The target was the thiamine biosynthesis protein ThiS from Thermoprotei, possibly one domain of it: MVKVIILPNGDEVSIKFSRPVRLINVLKELGFNPEGVVALRGDELITEDDVVSDDDLLKLIKVRSFG

The starting binder was a nanobody (VHH): QVQLQESGGGLVMTGGSLRLSCAVSGRVSSVQRLAWFRQAPGKEREFVSGMVVVSGNTYSADSVKDRFTISRDKTKNTVYLQMNSLKPEDTAVYYCAAAVVIYFGGYPDEGSFDYWGQGTQVTVSS

This is the structural model for those sequences.
Amino acid sequence: MVKVIILPNGDEVSIKFSRPVRLINVLKELGFNPEGVVALRGDELITEDDVVSDDDLLKLIKVRSFG
Amino acid sequence: QVQLQESGGGLVMTGGSLRLSCAVSGRVSSVQRLAWFRQAPGKEREFVSGMVVVSGNTYSADSVKDRFTISRDKTKNTVYLQMNSLKPEDTAVYYCAAAVVIYFGGYPDEGSFDYWGQGTQVTVSS
Repeated sequence: MVKVIILPNGDEVSIKFSRPVRLINVLKELGFNPEGVVALRGDELITEDDVVSDDDLLKLIKVRSFG
Repeated sequence: QVQLQESGGGLVMTGGSLRLSCAVSGRVSSVQRLAWFRQAPGKEREFVSGMVVVSGNTYSADSVKDRFTISRDKTKNTVYLQMNSLKPEDTAVYYCAAAVVIYFGGYPDEGSFDYWGQGTQVTVSS
């Protein structure tokens, strides 16, 4: 099970995977725009193509869109 | 432990509108996904519309996506289904459902939901 922490407000979501999933698909499942978040796996910055595995801790930091 | 209670069903003419309500109580903060399903006589229960609580993002079945809108009032812990342009084929018992874990790899199906209401009947006449 992956725990996802949404920052800055601190909301938590639990997601169960049957297999590793690319970050872009996790964001789509949760309803977040990839351009509107920065993702950390543990303390490591990851991108849309990086894989999230069961037991990962994922932090999604909401970022503002300018213009 | 989450309790769900639907209301707002009834008889309506083709082309009409109804708003269903679902009161959510118990451990409301544990709910991560909310949805409406429906079951017509002789058919399997099918997904209508759903919401991911943390983002507010919504999903609807193709057959209803331009006519039905799911929404939530956080202050009242109430989920709504606004149904517009109703057709006879929308006649069904409508169920509210809640999940406390998101299962990845699929679209909302009834096996992914932990708690269910008792249902409210919607009948659309010609």

The site spanned a target strand from Asp11 to Ile15, helix residues Asn25, Lys28, Glu29 and Leu30, and loop residues including Met1, Lys16, Phe17, Val21, Gly31 and Phe32. All three CDR loops of the nanobody touched it. Residues are numbered sequentially along each chain, not by an antibody scheme. Every structure and every effect on binding below was computed, and none was measured.

## Mutant 1

With Gln32 to His and Asn57 to Ala, the predicted interaction with the target was essentially unaffected. His32 in CDR1 still lay against target Val13 but lacked the glutamine's hydrogen bond to the Ser14 backbone. Ala57 in CDR2 only grazed target Gly31, and binder Tyr59 lost its bond to the target's Lys28 backbone. These contacts seemed dispensable. The starting design remained the running best.

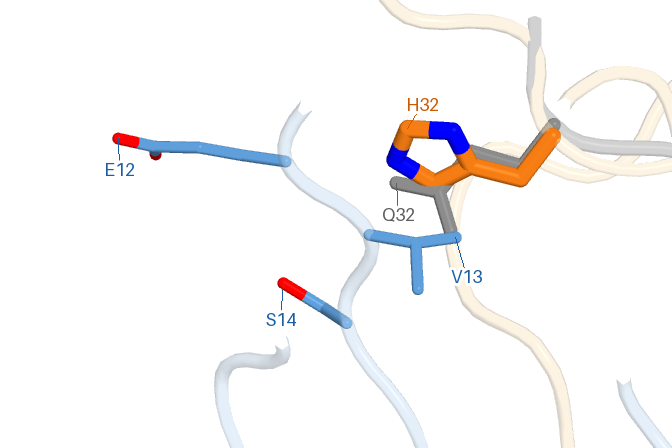
Gln32 to His near Glu12, Val13 and Ser14, with the old side chain gray, the new one orange and target residues blue. Only one of the repeated predictions is pictured each time, with dashes for its possible hydrogen bonds; the discussion ignores those that don't recur across predictions.

## Mutant 2

After Phe104 to Tyr and Gly105 to Lys, both in CDR3, the binder was predicted to bind tighter. Like the phenylalanine, Tyr104 paired its backbone with target Lys16 and rested against Phe17, Val21, Asn25 and Glu29. Lys105 added a backbone hydrogen bond to target Glu29, where glycine had made no stable contact, while binder Tyr59 lost its Lys28 bond. The new bond or a stiffer loop may have helped, but the changes were not separated. This became the running best.

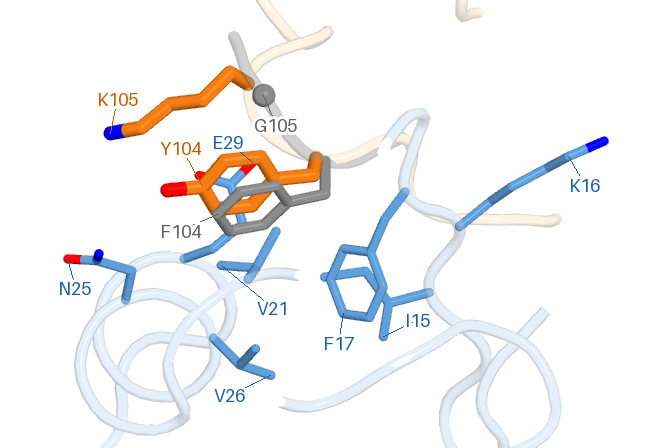
Phe104 to Tyr and Gly105 to Lys, with target Lys16, Phe17, Val21, Asn25 and Glu29.

## Mutant 3

The prediction for Ile102 to Phe with Lys105 to Arg was greatly impaired binding. Ile102 had sat on target Val13 and Ile15, its backbone bonded to Ser14 and Lys16 as in a β-sheet. Phe102 kept all this and also reached target Glu29 and Leu30, while Arg105 bonded as lysine had. The ring may have crowded the space between strand and helix. Neither change was kept.

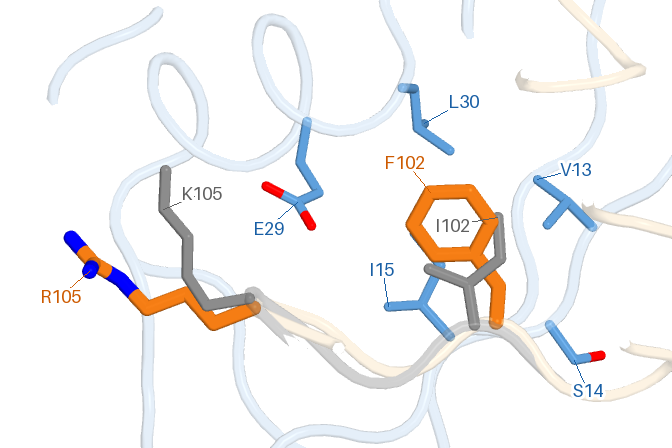
Ile102 to Phe and Lys105 to Arg, with target Val13, Ile15, Glu29 and Leu30.

## Mutant 4

Adding Gln32 to Ala, Asn57 to Ala and Ser112 to Ala was expected to make binding tighter. Ala32 gave up the bond to target Ser14 and scarcely met Val13. Ala57 stayed on target Gly31, and position 112 in CDR3 had no lasting contact before or after. Binder Val101 gained contact with target Ser14, while binder Val54 left Asp11. Trimming position 32 may have let CDR3 settle against the strand, though the contacts gave no firm explanation. All three changes joined the running best.

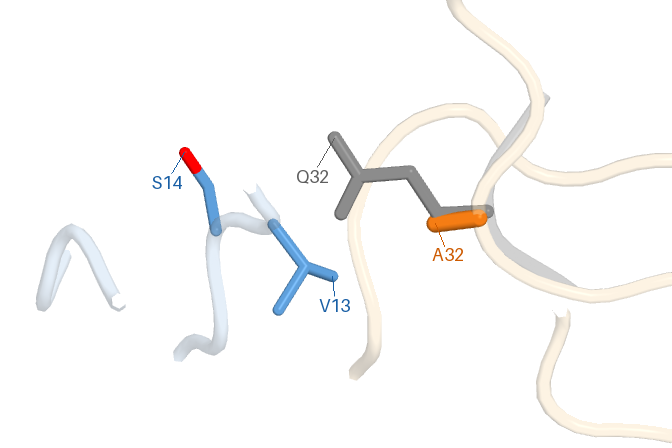
Gln32 to Ala beside target Val13 and Ser14.

## Mutant 5

This mutant carried Ile102 to Phe and Tyr103 to Trp; predicted binding was sharply diminished. Phe102 again extended to target Glu29 and Leu30, this time losing the backbone bond to Ser14. Trp103 lay on target Lys16 as tyrosine had, and binder Val101 shifted from Ser14 to Lys16. Two large losses sharing Phe102 suggested that the ring fitted poorly. The running best stood.

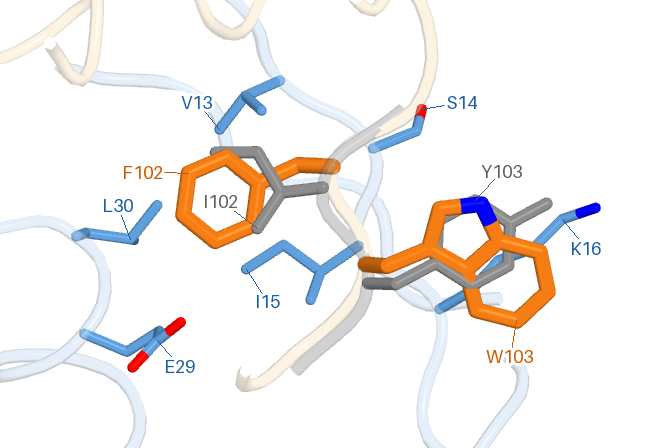
Ile102 to Phe and Tyr103 to Trp, with target Val13, Ser14, Ile15, Lys16, Glu29 and Leu30.

## Mutant 6

The variant with Tyr59 to Arg, Tyr103 to Leu and Phe113 to Tyr was predicted to bind the target better. Tyr59 in CDR2 had by now no stable contact, whereas Arg59 formed a salt bridge with target Glu29 and a hydrogen bond to the Lys28 backbone. Leu103 still leaned on target Lys16, and position 113 stayed clear of the interface. A long, positive side chain reaching the acidic helix residue was a plausible cause, though not an isolated one. This became the running best.

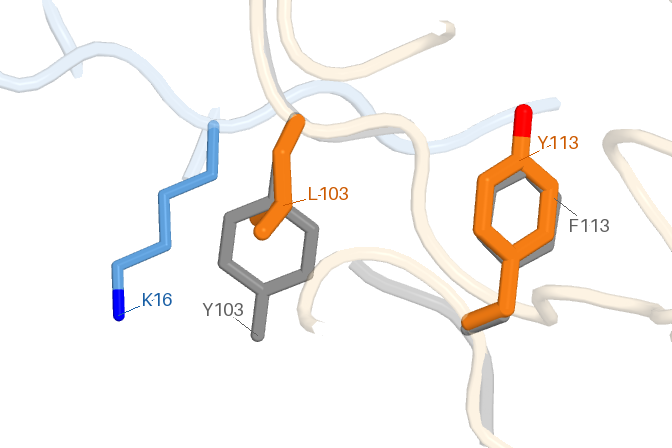
Tyr103 to Leu and Phe113 to Tyr, with target Lys16.

## Mutant 7

With Ser55 to His and Tyr104 to His, the modelled interaction suffered badly. His55 in CDR2 moved the serine's hydrogen bond from the target's Leu30 backbone to that of Gly31. His104 bonded to target Glu29 but no longer covered Val21 or Asn25, as might be expected of a smaller, more polar ring. Binder Arg59 also lost its salt bridge, and binder Val54 and Ala57 came off target Phe32 and Gly31. The mutant was dropped.

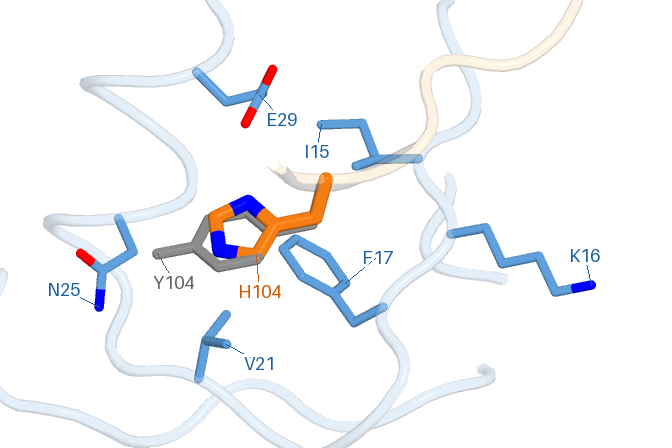
Tyr104 to His, with target Phe17, Val21, Asn25 and Glu29.

## Mutant 8

After Val52 to Ser, Leu103 to Gln and Tyr107 to Pro, the binder was expected to bind far more loosely. Ser52 replaced nonpolar contact with target Leu30 by a bond to its backbone. Gln103 stayed on target Lys16, and Pro107 lost the tyrosine's faint touch on Glu29. Binder Arg59 lost both its interactions, despite new contacts elsewhere. Uncovering the leucine or reshaping CDR3 with proline could each have contributed. Nothing was carried forward.

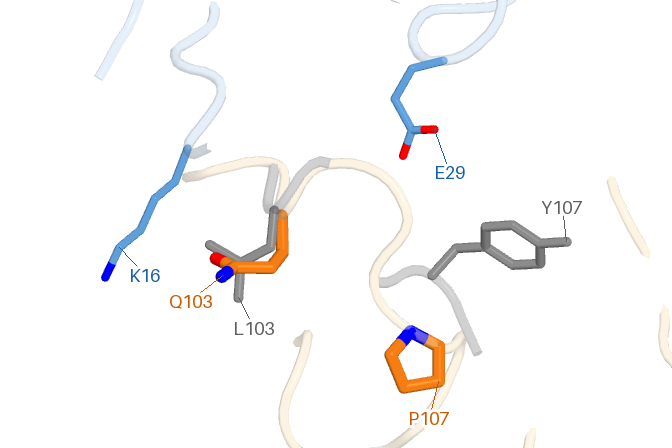
Leu103 to Gln and Tyr107 to Pro, with target Lys16 and Glu29.

## Mutant 9

For Arg33 to Gly, Ile102 to Leu and Tyr104 to Trp, the computation indicated impaired binding. Gly33 removed CDR1's salt bridge to target Glu29, and binder Arg59 lost its bond to Lys28. Leu102 reproduced the isoleucine's contacts, and Trp104 kept the tyrosine's while adding target Val26. The extra contact did not bring a net gain, and the lost polar interactions may have mattered more. The running best was retained.

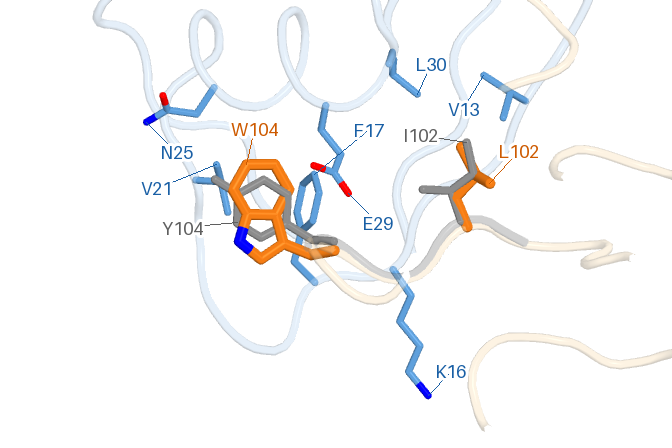
Tyr104 to Trp and Ile102 to Leu, with target Val13, Phe17, Val21, Asn25 and Leu30.

## Mutant 10

Introducing Val52 to Ile, Ile102 to Val and Tyr104 to Arg was predicted to make binding much weaker. Ile52 still met target Leu30. The shorter Val102 lost target Val13 and touched Leu30, and Arg104 lost Val21 and Asn25. Both CDR3 residues kept their backbone bonds, which suggested that strand pairing was insufficient without well-fitted side chains. These changes were discarded.

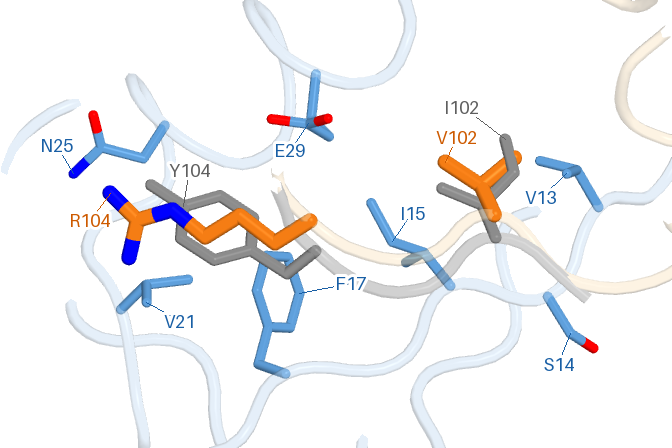
Ile102 to Val and Tyr104 to Arg, with target Val13, Ile15, Phe17, Val21 and Asn25.

## Mutant 11

Here the changes were Arg33 to Gln, Val54 to Ile and Leu103 to Ile; computed binding was roughly preserved. Gln33 made no salt bridge, Ile103 only brushed target Lys16 and Glu29, and binder Arg59 lost its Lys28 bond. Ile54, however, added target Ile6, Asp11 and Glu12 to the valine's Val13 and Phe32. Either this wider contact offset the losses or the Arg33 bridge was worth little. The running best did not change.

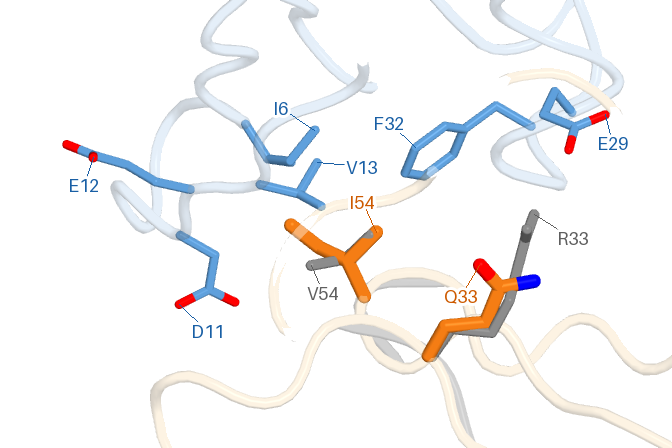
Val54 to Ile and Arg33 to Gln, with target Ile6, Asp11, Glu12, Val13, Glu29 and Phe32.

## Mutant 12

The variant with Ala32 to Ile, Ser55 to Gly and Leu103 to Ile was modelled as binding far worse. Ile32 pressed on target Val13. Gly55 held a backbone bond to target Leu30 but lost the serine's contact with Gly31 and Phe32. Ile103 left target Lys16, and binder Val101 left Met1. Since Ile103 had been tolerated in mutant 11, suspicion fell on the added bulk at 32 or the missing side chain at 55. The mutant was set aside.

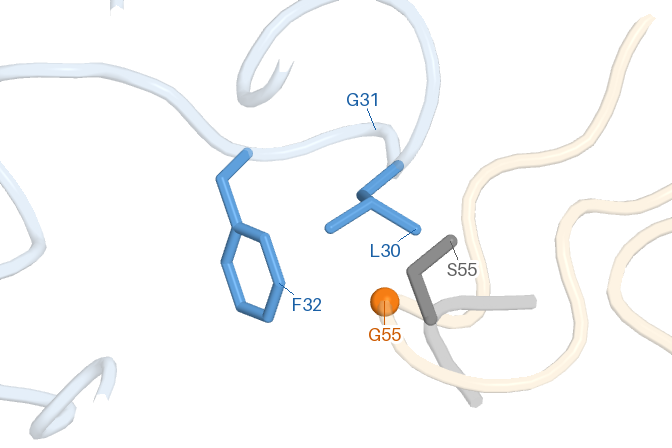
Ser55 to Gly beside target Leu30, Gly31 and Phe32.

## Mutant 13

With Ser55 to Thr, Tyr104 to Arg and Tyr107 to Lys, the predicted interaction suffered severely. No reliable bound arrangement emerged, so new contacts could not be read. Arg104 again put a charge on the largely nonpolar patch at target Phe17 and Val21, and branched Thr55 may have fitted poorly beside Gly31, but both ideas were conjecture. The running best stayed in place.

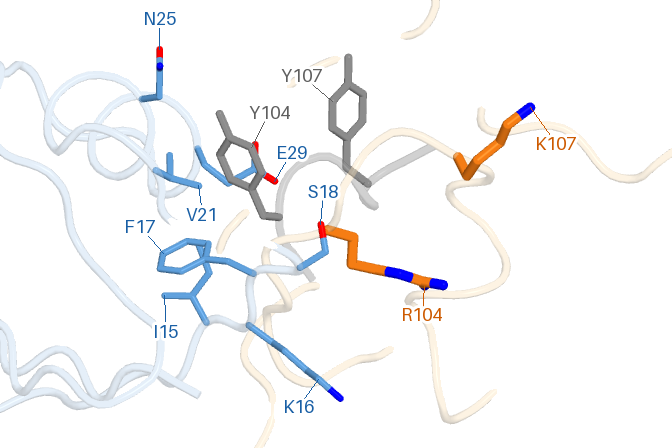
Tyr104 to Arg and Tyr107 to Lys, laid onto the earlier design's pose near target Phe17, Val21, Asn25 and Glu29.

## Mutant 14

After Ala32 to Glu, Arg59 to Trp and Ile102 to Val, much looser binding was predicted. Glu32 restored contact with target Val13 and a bond to the Ser14 backbone, while binder Val101 lost Ser14. Trp59 rested on target Glu29 but replaced neither the arginine's salt bridge nor its Lys28 bond. Val102 again fell short of target Val13. Any of the three could have contributed, and none was kept.

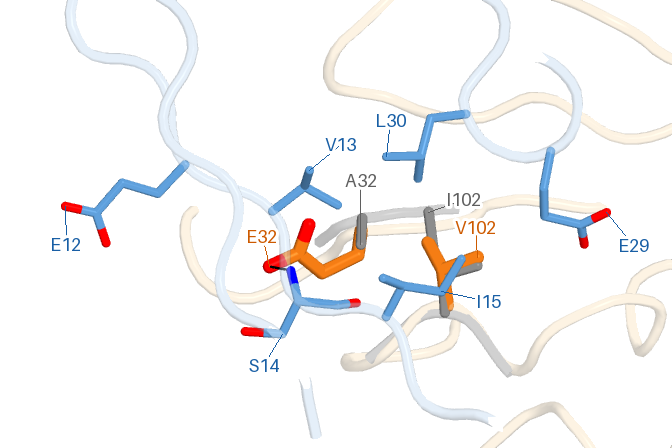
Ile102 to Val and Ala32 to Glu, with target Val13, Ser14, Ile15 and Leu30.

## Mutant 15

The computed result for Ile102 to Pro with Tyr104 to Phe was heavily impaired binding. The complex was too uncertain to assign contacts. Phe104 had been compatible with the starting interface, making proline the likelier cause: it lacks a backbone NH and would be expected to disrupt pairing with target Ser14 and Lys16. The mutant was not taken further.

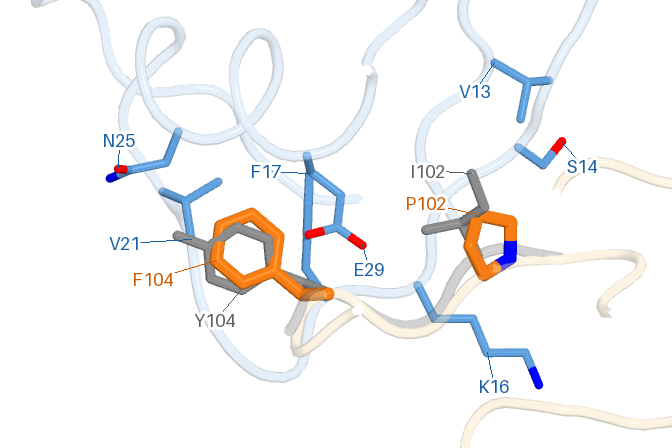
Tyr104 to Phe and Ile102 to Pro, with target Val13, Ser14, Lys16, Phe17 and Val21.

## Mutant 16

Adding Arg33 to Lys, Arg59 to Gln and Tyr107 to His was expected to weaken binding. None of the new residues held a stable contact, so both salt bridges to target Glu29 disappeared, along with the Lys28 bond. Lysine kept the charge at 33, but perhaps lacked the reach and paired hydrogen-bond donors of arginine. The running best was unchanged.

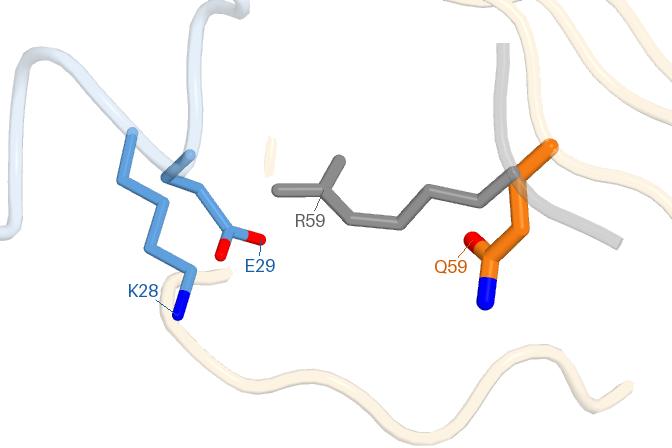
Arg59 to Gln beside target Lys28 and Glu29.

## Mutant 17

This mutant combined Val101 to Asn, Ile102 to Leu and Tyr104 to Ile; predicted binding was greatly diminished. Polar Asn101 traded target Ile15 for Lys16, and Leu102 spread toward Glu29 and Leu30. Ile104 gained target Ile15 and Val26 but left Val21 and Asn25. Binder Val54 and Ser55 lost target Phe32 and Gly31, respectively, suggesting that repacking CDR3 had also disturbed CDR2. The changes were not adopted.

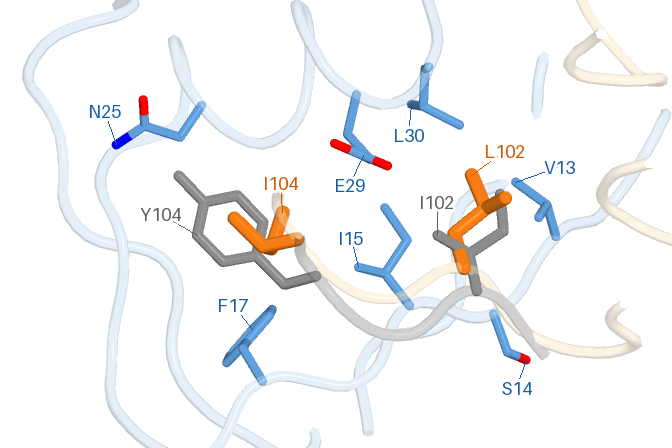
Ile102 to Leu and Tyr104 to Ile, with target Val13, Ile15, Phe17, Asn25, Glu29 and Leu30.

## What the target favored

The overall best was mutant 6, which included the changes from mutants 2 and 4. It had a confidently modelled interface and was predicted to bind far better than the start: QVQLQESGGGLVMTGGSLRLSCAVSGRVSSVARLAWFRQAPGKEREFVSGMVVVSGATRSADSVKDRFTISRDKTKNTVYLQMNSLKPEDTAVYYCAAAVVILYKGYPDEGAYDYWGQGTQVTVSS

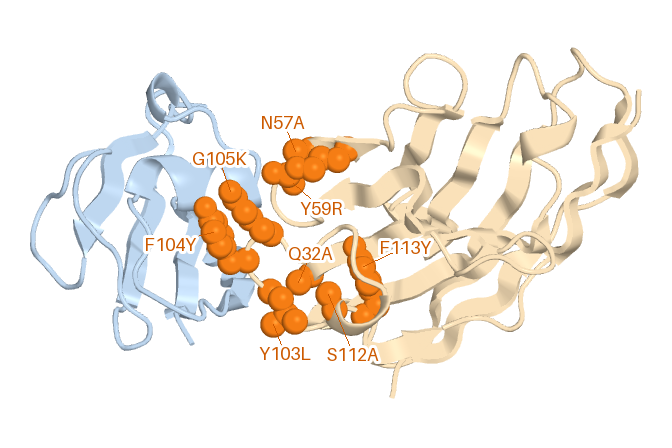
The final complex, with the target pale blue, the binder pale orange and side chains differing from the start as orange spheres.

The predictions favored a CDR3 that paired its backbone with target Ser14 and Lys16. They preferred isoleucine at binder position 102, covering target Val13 and Ile15, and a large aromatic such as tyrosine at 104, spanning Phe17, Val21 and Asn25. Nonpolar Val101 and Leu103 lined this stretch, although 103 accepted some variation.

On the helix side, they favored arginine at binder position 59 facing target Glu29, supported by the backbone bond from Lys105 and by Arg33, which was replaceable in one combination. CDR2 did best with valine at 52 on target Leu30, valine or isoleucine at 54 on Val13 and Phe32, and small serine at 55 beside Gly31. Alanine sufficed at 32 and 57.

The predictions argued against phenylalanine, valine or proline at 102, smaller or charged residues at 104, replacing Ser55, and removing both bridges to target Glu29. Because changes always came in groups, these preferences remain inferences.